# Fitting an antibody to a helical face of a DUF559 protein

How can an antibody grip a surface where greasy side chains sit among charged ones? This site, on a DUF559 domain-containing protein from Robiginitomaculaceae, is largely helical and rich in carboxylates. A binder must cover exposed hydrocarbon while finding partners for the charges it shields from water. All structures and binding outcomes here are computed predictions, not experimental measurements.

Target: MDRQTKIKLAGKLRRTQSNAEAIFWREVRGRLLAGFKFRRQVPIDKYIADFVCESIKLIVELDGHQHADAEKADMARTDVLKSKGYHVIRFWNHEVYDNLDGVIAEVLRVLEVASNREI

Starting antibody Fv: VH: EVQLVESGGGLVQPGGSLRLSCAASGFNLRYDFMHWVRQAPGKGLEWVASIFAYRGSTYYADSVKGRFTISADTSKNTAYLQMNSLRAEDTAVYYCARKVGRGVGGKSMAYWGQGTLVTVSS VL: DIQMTQSPSSLSASVGDRVTITCRASQSIYIYLAWYQQKPGKAPKLLIYSASTLQSGVPSRFSGSRSGTDFTLTISSLQPEDFATYYCQQYYGRRTTFGEGTKVEIK

Computed backbone of the complex, before any changes:
Amino acid sequence: MDRQTKIKLAGKLRRTQSNAEAIFWREVRGRLLAGFKFRRQVPIDKYIADFVCESIKLIVELDGHQHADAEKADMARTDVLKSKGYHVIRFWNHEVYDNLDGVIAEVLRVLEVASNREI
Amino acid sequence: EVQLVESGGGLVQPGGSLRLSCAASGFNLRYDFMHWVRQAPGKGLEWVASIFAYRGSTYYADSVKGRFTISADTSKNTAYLQMNSLRAEDTAVYYCARKVGRGVGGKSMAYWGQGTLVTVSS
Amino acid sequence: DIQMTQSPSSLSASVGDRVTITCRASQSIYIYLAWYQQKPGKAPKLLIYSASTLQSGVPSRFSGSRSGTDFTLTISSLQPEDFATYYCQQYYGRRTTFGEGTKVEIK
């Protein structure tokens, strides 16, 4: 793959990630999702978490990874965040685009369980 | 314990209307997907419609779009399927089903009702 | 819509046989595939979700696998209670579709 093609691909991937994050943020910002407070781009240890609901220590990560090697890095990241007391759930960017209702339903179920009550 | 109970099936003439109910207990319908799936006599399963009440999202199979309406009354924990302009090919047992579990899409349809028969015949 | 091509439409087998049922999706559905068992006059019962994850209470002789858009349900040693009709279901995205079904009959 030549340099020009790599540059164009990287730009496309970056825009795709930003769009998925914007879609999810629109659903959770301002306590819109069942009254829970989410923050985005939150520093935790050496990582920047995509979205955090601190009151129940929930991290939501959006991921566009396509290779097995990236999967190993995701496991290491998740292990560090879990060691800091966080529960981590992860969605592919395509899930946000193609099944936002499913993503939201999963987050709601996790919020319900973690808050130890029906919401 | 999760229970789903369908009602409202019966005999109806072509062009008629019928409303099915799915009374849910043991979980909050507002925060989960509910589905209608039908099975014509001797035939396979056909997804009909889905609702995610929290966001007000509804989805329909092409075979019923424009004729059927799925809705939910979360205060009664009940989903509905309003069926208009009924045709002979709509004759089937209608099941309601609930998605359960974690992950996008959950475990798909882990809980099913007993079904209610709709017969469309002159 | 995503089409699910399920095969075979029926098969005959004996108790103890290894049974394999396949579904092919018309496009990528990632792992969002479920398998159901249905006996006459009963609602379907979920066996497998996420292509290969066994539903609670389902015997370990049932397994699922994926290769690209090809999905397989395997019963390692058929039991008398396994004679039933089996359906695959894709649940990728906002719409879902079932395969046509596979009737497993006693030989």
């Amino acid at each position: 793959m030549d340099r020009q093609t790599k540059i164009k691909l990287a730009g496309k991937l970056r825009r795709t990630q930003s769009n998925a994050e914007a879609i999810f943020w629109r659903e959770v910002r301002g306590r819109l999702l069942a009254g829970f407070k989410f923050r985005r781009q939150v520093p935790i240890d050496k990582y920047i978490a995509d979205f955090v609901c601190e009151s129940i220590k929930l991290i939501v990560e959006l991921d566009g990874h396509q290779h097995a090697d990236a999967e190993k890095a995701d496991m290491a990241r998740t292990d560090v965040l879990k060691s800091k007391g966080y529960h981590v759930i992860r969605f592919w960017n395509h899930e946000v685009y193609d099944n936002l209702d499913g993503v939201i339903a999963e987050v709601l179920r996790v919020l319900e369980v973690a808050s130890n009550r029906e919401i | 314990e999760v229970q789903l109970v369908e009602s409202g099936g019966g005999l109806v003439q072509p062009g008629g209307s019928l409303r099915l109910s799915c009374a849910a207990s043991g979980f909050n319908l507002r925060y989960d997907f509910m589905h209608w799936v039908r099975q014509a006599p001797g035939k396979g399963l056909e997804w009909v419609a889905s609702i995610f009440a929290y966001r007000g999202s509804t989805y329909y199979a092409d075979s019923v779009k424009g004729r059927f309406t799925i809705s939910a009354d979360t205060s009664k924990n009940t989903a509905y399927l309003q069926m208009n302009s009924l045709r002979a090919e709509d004759t089937a047992v209608y099941y309601c089903a609930r998605k359960v579990g974690r992950g996008v899409g959950g475990k798909s349809m882990a809980y099913w009702g007993q079904g209610t028969l709709v017969t469309v015949s002159s | 819509d995503i089409q699910m091509t399920q095969s075979p439409s029926s098969l005959s087998a004996s108790v103890g046989d290894r049974v394999t049922i396949t579904c092919r999706a018309s496009q990528s559905i990632y792992i969002y595939l479920a398998w159901y068992q249905q006996k006459p006059g009963k609602a379907p019962k979920l066996l497998i979700y996420s292509a290969s994850t066994l539903q609670s209470g389902v015997p370990s002789r049932f397994s699922g696998s994926r290769s690209g858009t090809d999905f397989t349900l395997t019963i390692s040693s058929l039991q008398p209670e396994d004679f039933a009709t089996y359906y695959c279901q894709q649940y990728y995205g906002r719409r879902t579709t079932f395969g046509e079904g596979t009737k497993v009959e006693i030989k």

Numbering is sequential along each chain. H: marks the antibody's heavy chain and L: its light chain; unprefixed residues belong to the target. Each round modifies the current lead, initially the starting antibody.

## Round 1: H:Phe52 to Leu, L:Arg94 to Asn

H:Phe52, in CDR-H2, rests against Asp101, Ile104 and Ala105. L:Arg94, in CDR-L3, hydrogen-bonds to the Tyr97 backbone. Would the antibody bind better or worse after these substitutions?

Result: Much worse, the prediction says. Leucine misses Ile104, and asparagine loses the backbone bond. Either shorter side chain could be responsible.

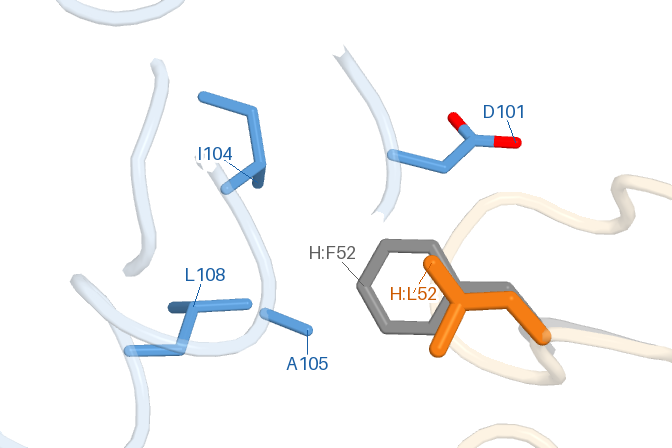
H:Phe52 to Leu near Asp101, Ile104, Ala105 and Leu108, with the old side chain gray, the new one orange and target residues blue. Here and below, any dashes link polar atoms that lie close in one sampled model; the text follows the consensus of the predictions, so the two can differ.

## Round 2: H:Tyr31 to Phe, H:Phe52 to Trp

H:Tyr31, in CDR-H1, touches Leu108 and Ile119 and hydrogen-bonds to the latter's backbone. H:Phe52 covers Asp101, Ile104 and Ala105. What is your estimate: do these substitutions strengthen, weaken or preserve binding?

Result: They weaken it, by this estimate. H:Phe31 touches Glu112 and Ile119 but has no hydroxyl for the bond. Tryptophan adds Leu108, while H:Tyr54 loses its hold on the Leu32–Ala34 loop. The larger ring may displace its neighbor, though neither substitution is isolated.

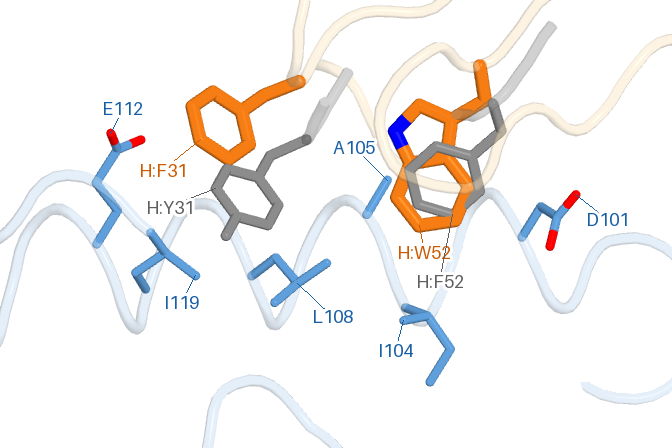
H:Phe52 to Trp and H:Tyr31 to Phe, with Ile104, Leu108, Glu112 and Ile119.

## Round 3: H:Phe52 to Tyr

This adds just a hydroxyl to the ring lying against Asp101, Ile104 and Ala105. Is the variant a stronger or weaker binder than the current lead?

Result: Far weaker, as modelled. Tyrosine hydrogen-bonds to the Ala105 backbone but leaves Ile104, and nearby H:Tyr54 and H:Arg55 each lose some contact. Accommodating the hydroxyl probably costs more hydrophobic contact than the bond repays.

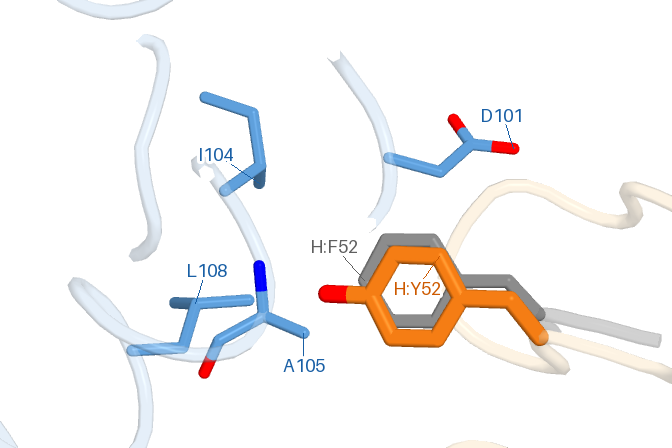
H:Phe52 to Tyr beside Asp101, Ile104, Ala105 and Leu108.

## Round 4: L:Gly93 to Ser

This CDR-L3 glycine only grazes Asp98 and Asn99. Would binding be better or worse with serine?

Result: Worse, according to the model. Serine makes no lasting target contact. The contacts explain little; perhaps the loop needs glycine's backbone freedom.

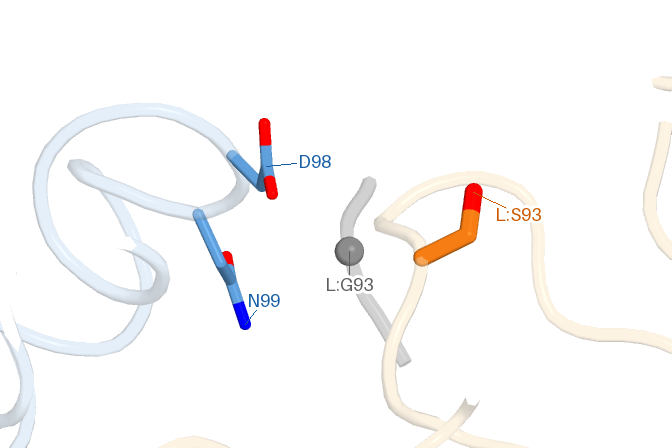
L:Gly93 to Ser near Asp98 and Asn99.

## Round 5: H:Asp32 to Ser

This CDR-H1 aspartate brushes Arg109. Would you estimate that serine strengthens, weakens or preserves binding?

Result: It weakens predicted binding. Serine is out of touch with the target, and H:Phe33 loses Gly102 and Ala105, although the H:Gly101 backbone gains a bond to Arg109. Aspartate may position its loop or offset Arg109's charge.

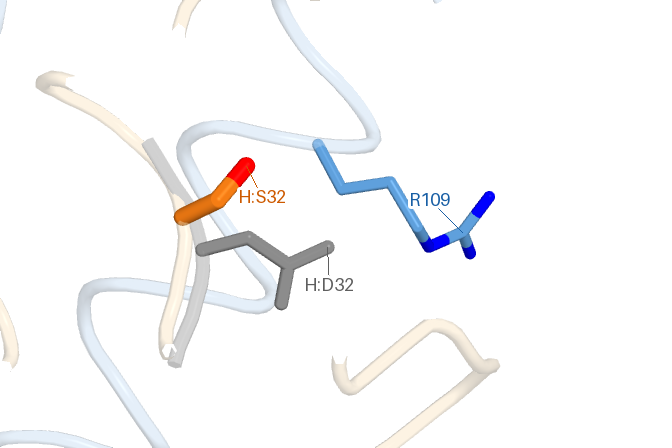
H:Asp32 to Ser near Arg109.

## Round 6: L:Tyr30 to Leu, L:Arg94 to Pro

L:Tyr30, in CDR-L1, leans on His94, and L:Arg94 bonds to the Tyr97 backbone. Is this variant stronger or weaker than the current lead?

Result: Weaker, in the prediction. Leucine leaves His94 and just skims Trp92. Proline meets Asn99 but cannot donate a hydrogen bond. A new bond from L:Tyr92 to His94 apparently does not make up the difference.

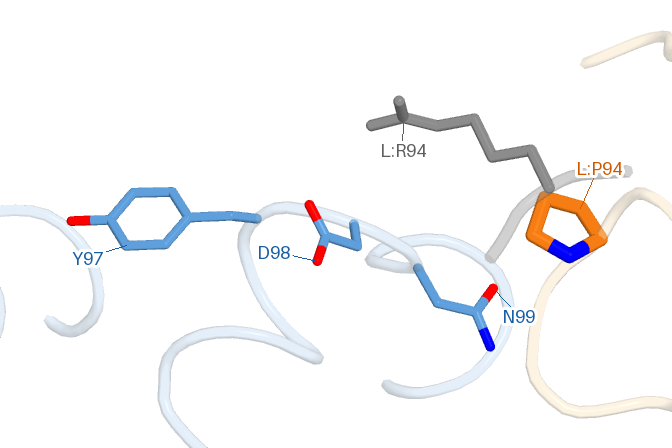
L:Arg94 to Pro with Tyr97, Asp98 and Asn99.

## Round 7: H:Gly105 to Pro

This CDR-H3 glycine makes only glancing contact with Asn99. Would the antibody bind better or worse with proline?

Result: Better, the model suggests, and this becomes the current lead. Proline nestles against Phe91, Glu95, Gly102 and Val103, taking over Glu95 and Gly102 from H:Val104. Its ring likely fills a partly hydrophobic hollow while stiffening a glycine-rich loop.

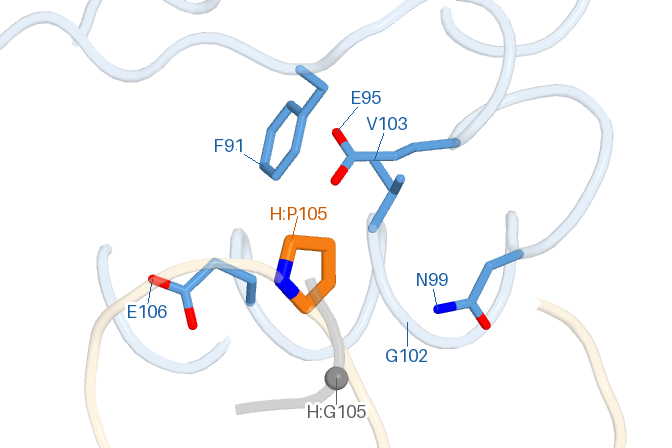
H:Gly105 to Pro among Phe91, Glu95, Gly102 and Val103.

## Round 8: H:Phe33 to Ile, H:Arg102 to Gly

H:Phe33, in CDR-H1, covers Asp101, Gly102 and Ala105. H:Arg102, in CDR-H3, lies against Arg109. Do you expect these substitutions to strengthen, weaken or preserve binding?

Result: They strengthen it, by this estimate, and both are carried forward. Isoleucine keeps Asp101 and Ala105, while glycine merely grazes Glu106 and Arg109. L:Arg94 loses its Tyr97 bond. Relief of repulsion between the arginines is a plausible cause, but isoleucine may contribute too.

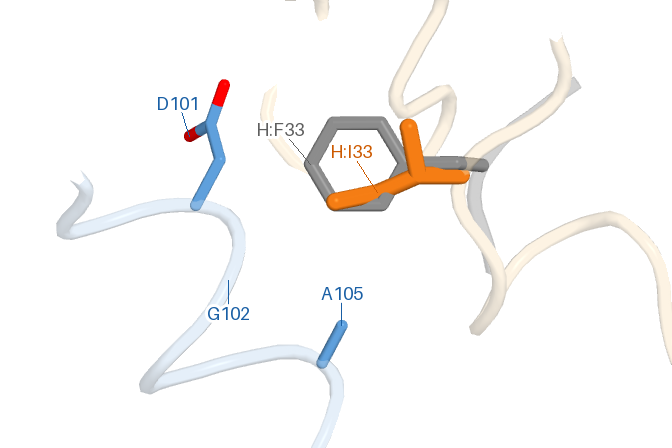
H:Phe33 to Ile against Asp101, Gly102 and Ala105.

## Round 9: L:Tyr30 to Arg

The tyrosine ring rests on His94. Is the arginine variant stronger or weaker than the current lead?

Result: Neither; it is predicted to be about on par, and the lead stays. Arginine also lies against His94, joined by L:Tyr32. Its long, flat-tipped side chain can apparently stand in for a ring.

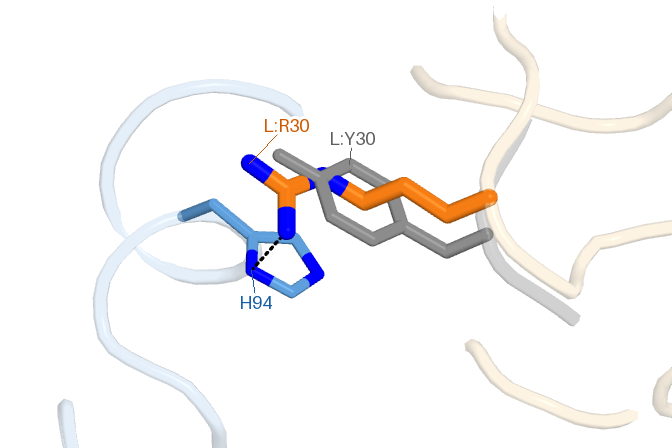
L:Tyr30 to Arg beside His94.

## Round 10: H:Phe52 to Leu, H:Gly101 to Phe

H:Phe52 now touches Leu108 as well as Asp101, Ile104 and Ala105. H:Gly101, in CDR-H3, skims Glu106 and Arg109. Would binding be better or worse?

Result: Much worse, as computed. Leucine reaches neither Ile104 nor Leu108, the new phenylalanine only brushes Arg109, and H:Pro105 loses Glu95 and Val103. The echo of round 1 casts suspicion on leucine, though it is never tested alone.

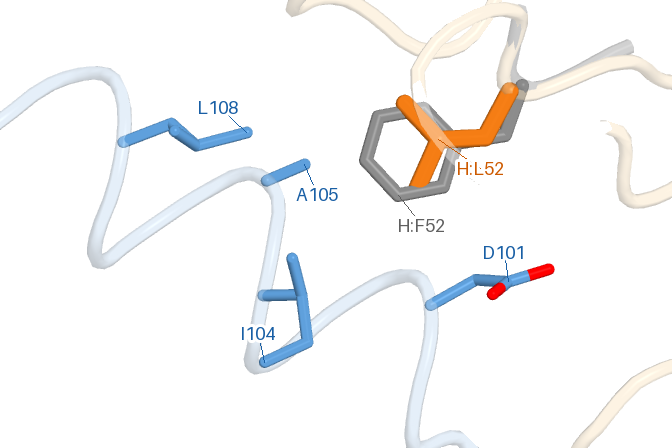
H:Phe52 to Leu with Asp101, Ile104, Ala105 and Leu108.

## Round 11: H:Ser57 to His

This CDR-H2 serine hydrogen-bonds to Asp101. By your estimate, does histidine strengthen, weaken or preserve binding?

Result: It preserves predicted binding and is not adopted. Histidine keeps the bond and also leans on Asp101, suggesting that hydrogen bonding matters more here than size.

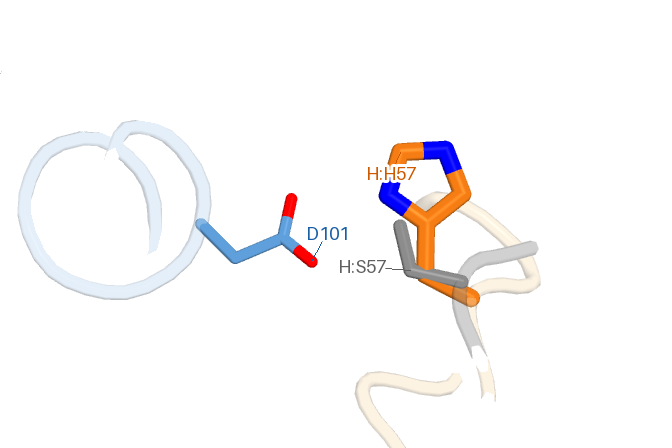
H:Ser57 to His beside Asp101.

## Round 12: H:Ile33 to Tyr, H:Tyr54 to Gly, H:Gly102 to Ser

H:Ile33 touches Asp101 and Ala105, and H:Gly102 grazes Glu106 and Arg109. H:Tyr54, in CDR-H2, bonds to the Leu32 and Ala34 backbones and contacts Leu33, Ile104 and Leu108. Is the variant stronger or weaker?

Result: Far weaker in the prediction, with no reliable binding arrangement from which to read contacts. Removing the well-connected H:Tyr54 side chain is a likely cause, but the substitutions cannot be separated.

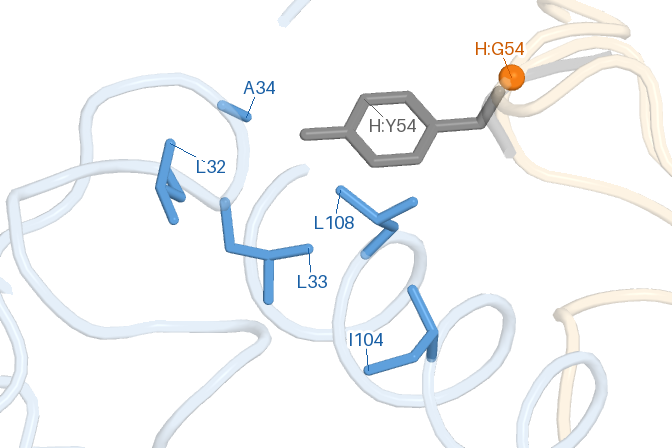
H:Tyr54 to Gly, laid onto the earlier design's pose, near Leu32, Leu33, Ala34, Ile104 and Leu108.

## Round 13: H:Tyr31 to Leu, H:Phe52 to Val, H:Gly102 to Trp

H:Tyr31 holds Leu108 and Ile119, H:Phe52 spans Asp101 to Leu108, and H:Gly102 skims Glu106 and Arg109. Would the antibody bind better or worse?

Result: Much worse, by prediction, and its placement is too uncertain to assign contacts. Valine may underfill the space at H:52, or tryptophan may crowd CDR-H3.

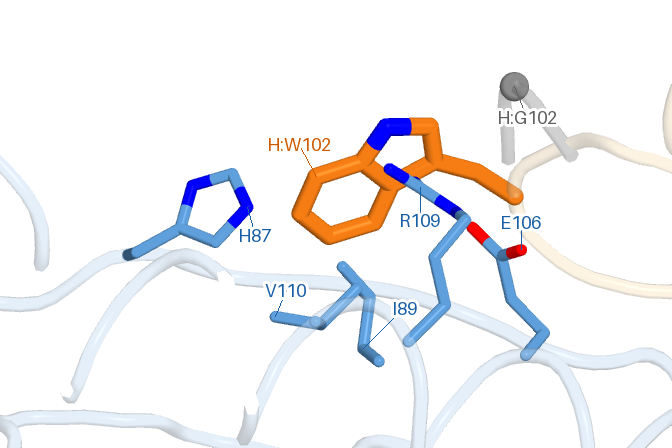
H:Gly102 to Trp, laid onto the earlier design's pose, near Glu106, Arg109 and Val110.

## Round 14: H:Gly106 to Tyr

This CDR-H3 glycine has no persistent target contact. Would you expect tyrosine to strengthen, weaken or preserve binding?

Result: It preserves it, by this estimate, so glycine stays. Tyrosine reaches Glu95 and L:Arg94 regains its Tyr97 bond, but H:Pro105 loses Glu95, Gly102 and Val103. Gains and losses seem to cancel.

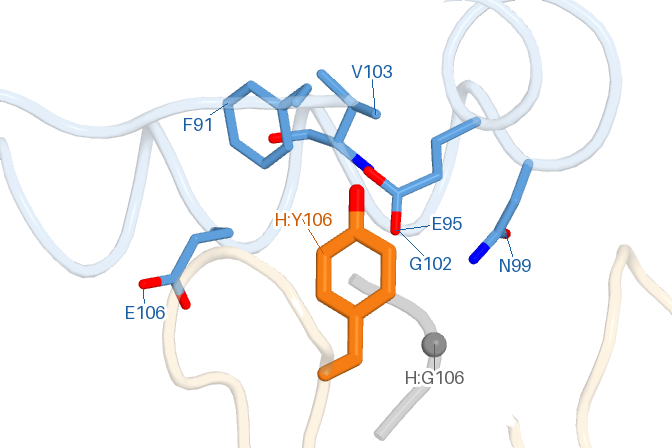
H:Gly106 to Tyr, with the old binder laid onto the new pose, near Phe91, Glu95 and Val103.

## Round 15: L:Arg94 to Lys

In the current lead, this arginine only brushes the stretch from Tyr97 to Leu100. Is the lysine variant stronger or weaker?

Result: Neither; modelled binding is similar, and the lead stands. Lysine keeps the charge and grazes Asp98, so probably little is at stake in the exchange.

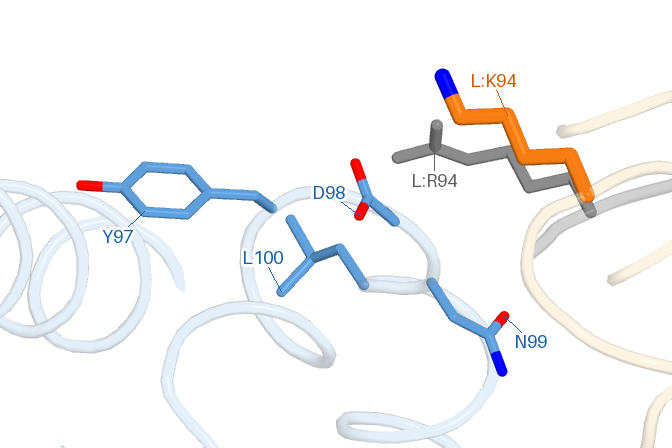
L:Arg94 to Lys near Tyr97, Asp98, Asn99 and Leu100.

## Round 16: H:Tyr31 to Ile, H:Gly101 to Arg, H:Gly106 to Arg

H:Tyr31 touches Leu108 and bonds to the Ile119 backbone. H:Gly101 skims Glu106 and Arg109, and H:Gly106 has no steady partner. Would binding be better or worse?

Result: Better, as predicted, and all three enter the current lead. Isoleucine contacts Leu108, Glu112 and Ile119, while H:Arg30 takes over the backbone bond and H:Asn28 bonds to Glu112. H:Arg106 lies against Trp92 and forms a salt bridge with Glu95; H:Arg101 finds no lasting contact. The salt bridge and rearranged CDR-H1 are both plausible contributors.

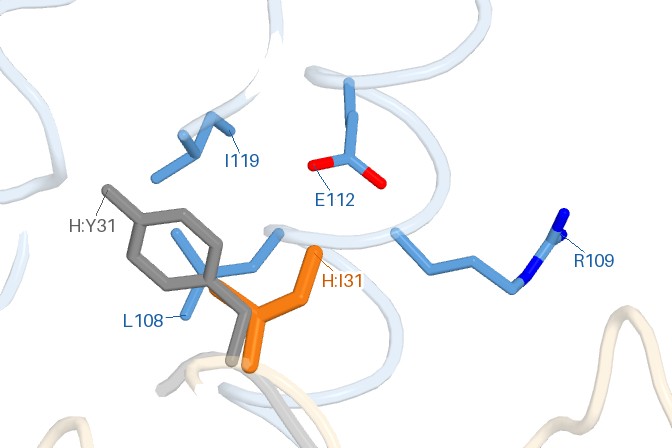
H:Tyr31 to Ile among Leu108, Arg109, Glu112 and Ile119.

## Round 17: H:Ile31 to Lys, H:Gly103 to His, L:Ile31 to Tyr

H:Ile31 contacts Leu108, Glu112 and Ile119. H:Gly103, in CDR-H3, grazes Glu106 and Arg109, and L:Ile31, in CDR-L1, rests on Trp92. Do you estimate that these substitutions strengthen, weaken or preserve binding?

Result: They weaken it greatly, by this estimate. H:Lys31 and H:Arg101 form salt bridges with Glu112, but the Leu108 contact and H:Asn28's bond disappear. Tyrosine only skims Trp92, and histidine adds no firm contact. Exposed salt bridges may be poor compensation for lost hydrophobic contact, though no single substitution can be blamed.

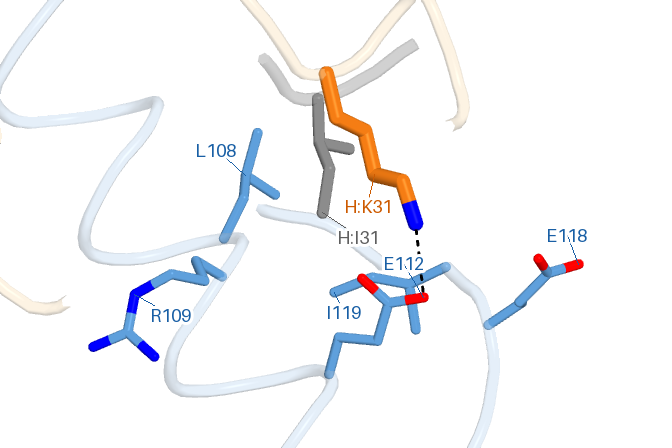
H:Ile31 to Lys among Leu108, Glu112, Glu118 and Ile119.

## What this target wants

The best design comes from round 16 and is predicted to bind far better than the start. It carries H:Tyr31 to Ile, H:Phe33 to Ile, H:Gly101 to Arg, H:Arg102 to Gly, H:Gly105 to Pro and H:Gly106 to Arg.

Its sequence: VH: EVQLVESGGGLVQPGGSLRLSCAASGFNLRIDIMHWVRQAPGKGLEWVASIFAYRGSTYYADSVKGRFTISADTSKNTAYLQMNSLRAEDTAVYYCARKVRGGVPRKSMAYWGQGTLVTVSS VL: DIQMTQSPSSLSASVGDRVTITCRASQSIYIYLAWYQQKPGKAPKLLIYSASTLQSGVPSRFSGSRSGTDFTLTISSLQPEDFATYYCQQYYGRRTTFGEGTKVEIK

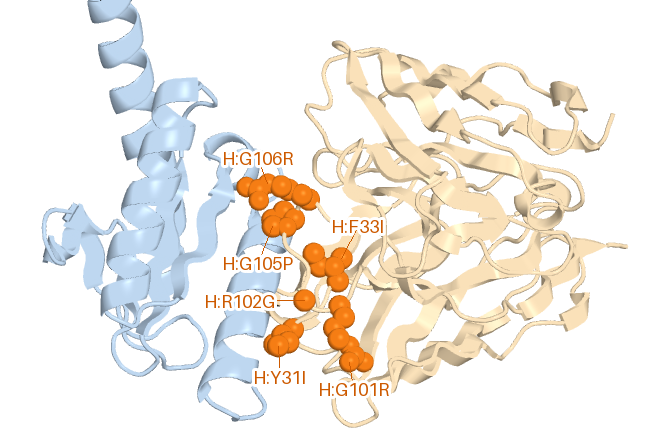
The whole final complex, with the target pale blue, the antibody pale orange and side chains that differ from the start as orange spheres.

The predictions favor closely fitted nonpolar side chains: phenylalanine at H:52 against Ile104 and Ala105, proline at H:105 against Phe91 and Val103, and, less certainly, isoleucines at H:31, H:33 and L:31. H:Tyr54 ties the Leu33 loop to Leu108.

Around these, they favor hydrogen-bond donors and positive charges facing the carboxylates. H:Arg55 pairs with Glu27 and Asp101, H:Tyr59 and serine or histidine at H:57 also serve Asp101, H:Arg106 and L:Tyr32 meet Glu95, and L:Tyr92 meets Asp98. Either tyrosine or arginine suits L:30, beside His94.

They argue against resizing H:Phe52 or adding a hydroxyl to it, and against serine at H:32 or L:93. More tentatively, they discourage stripping away H:Tyr54, pressing a positive charge against Arg109, or trading hydrophobic contact for exposed salt bridges.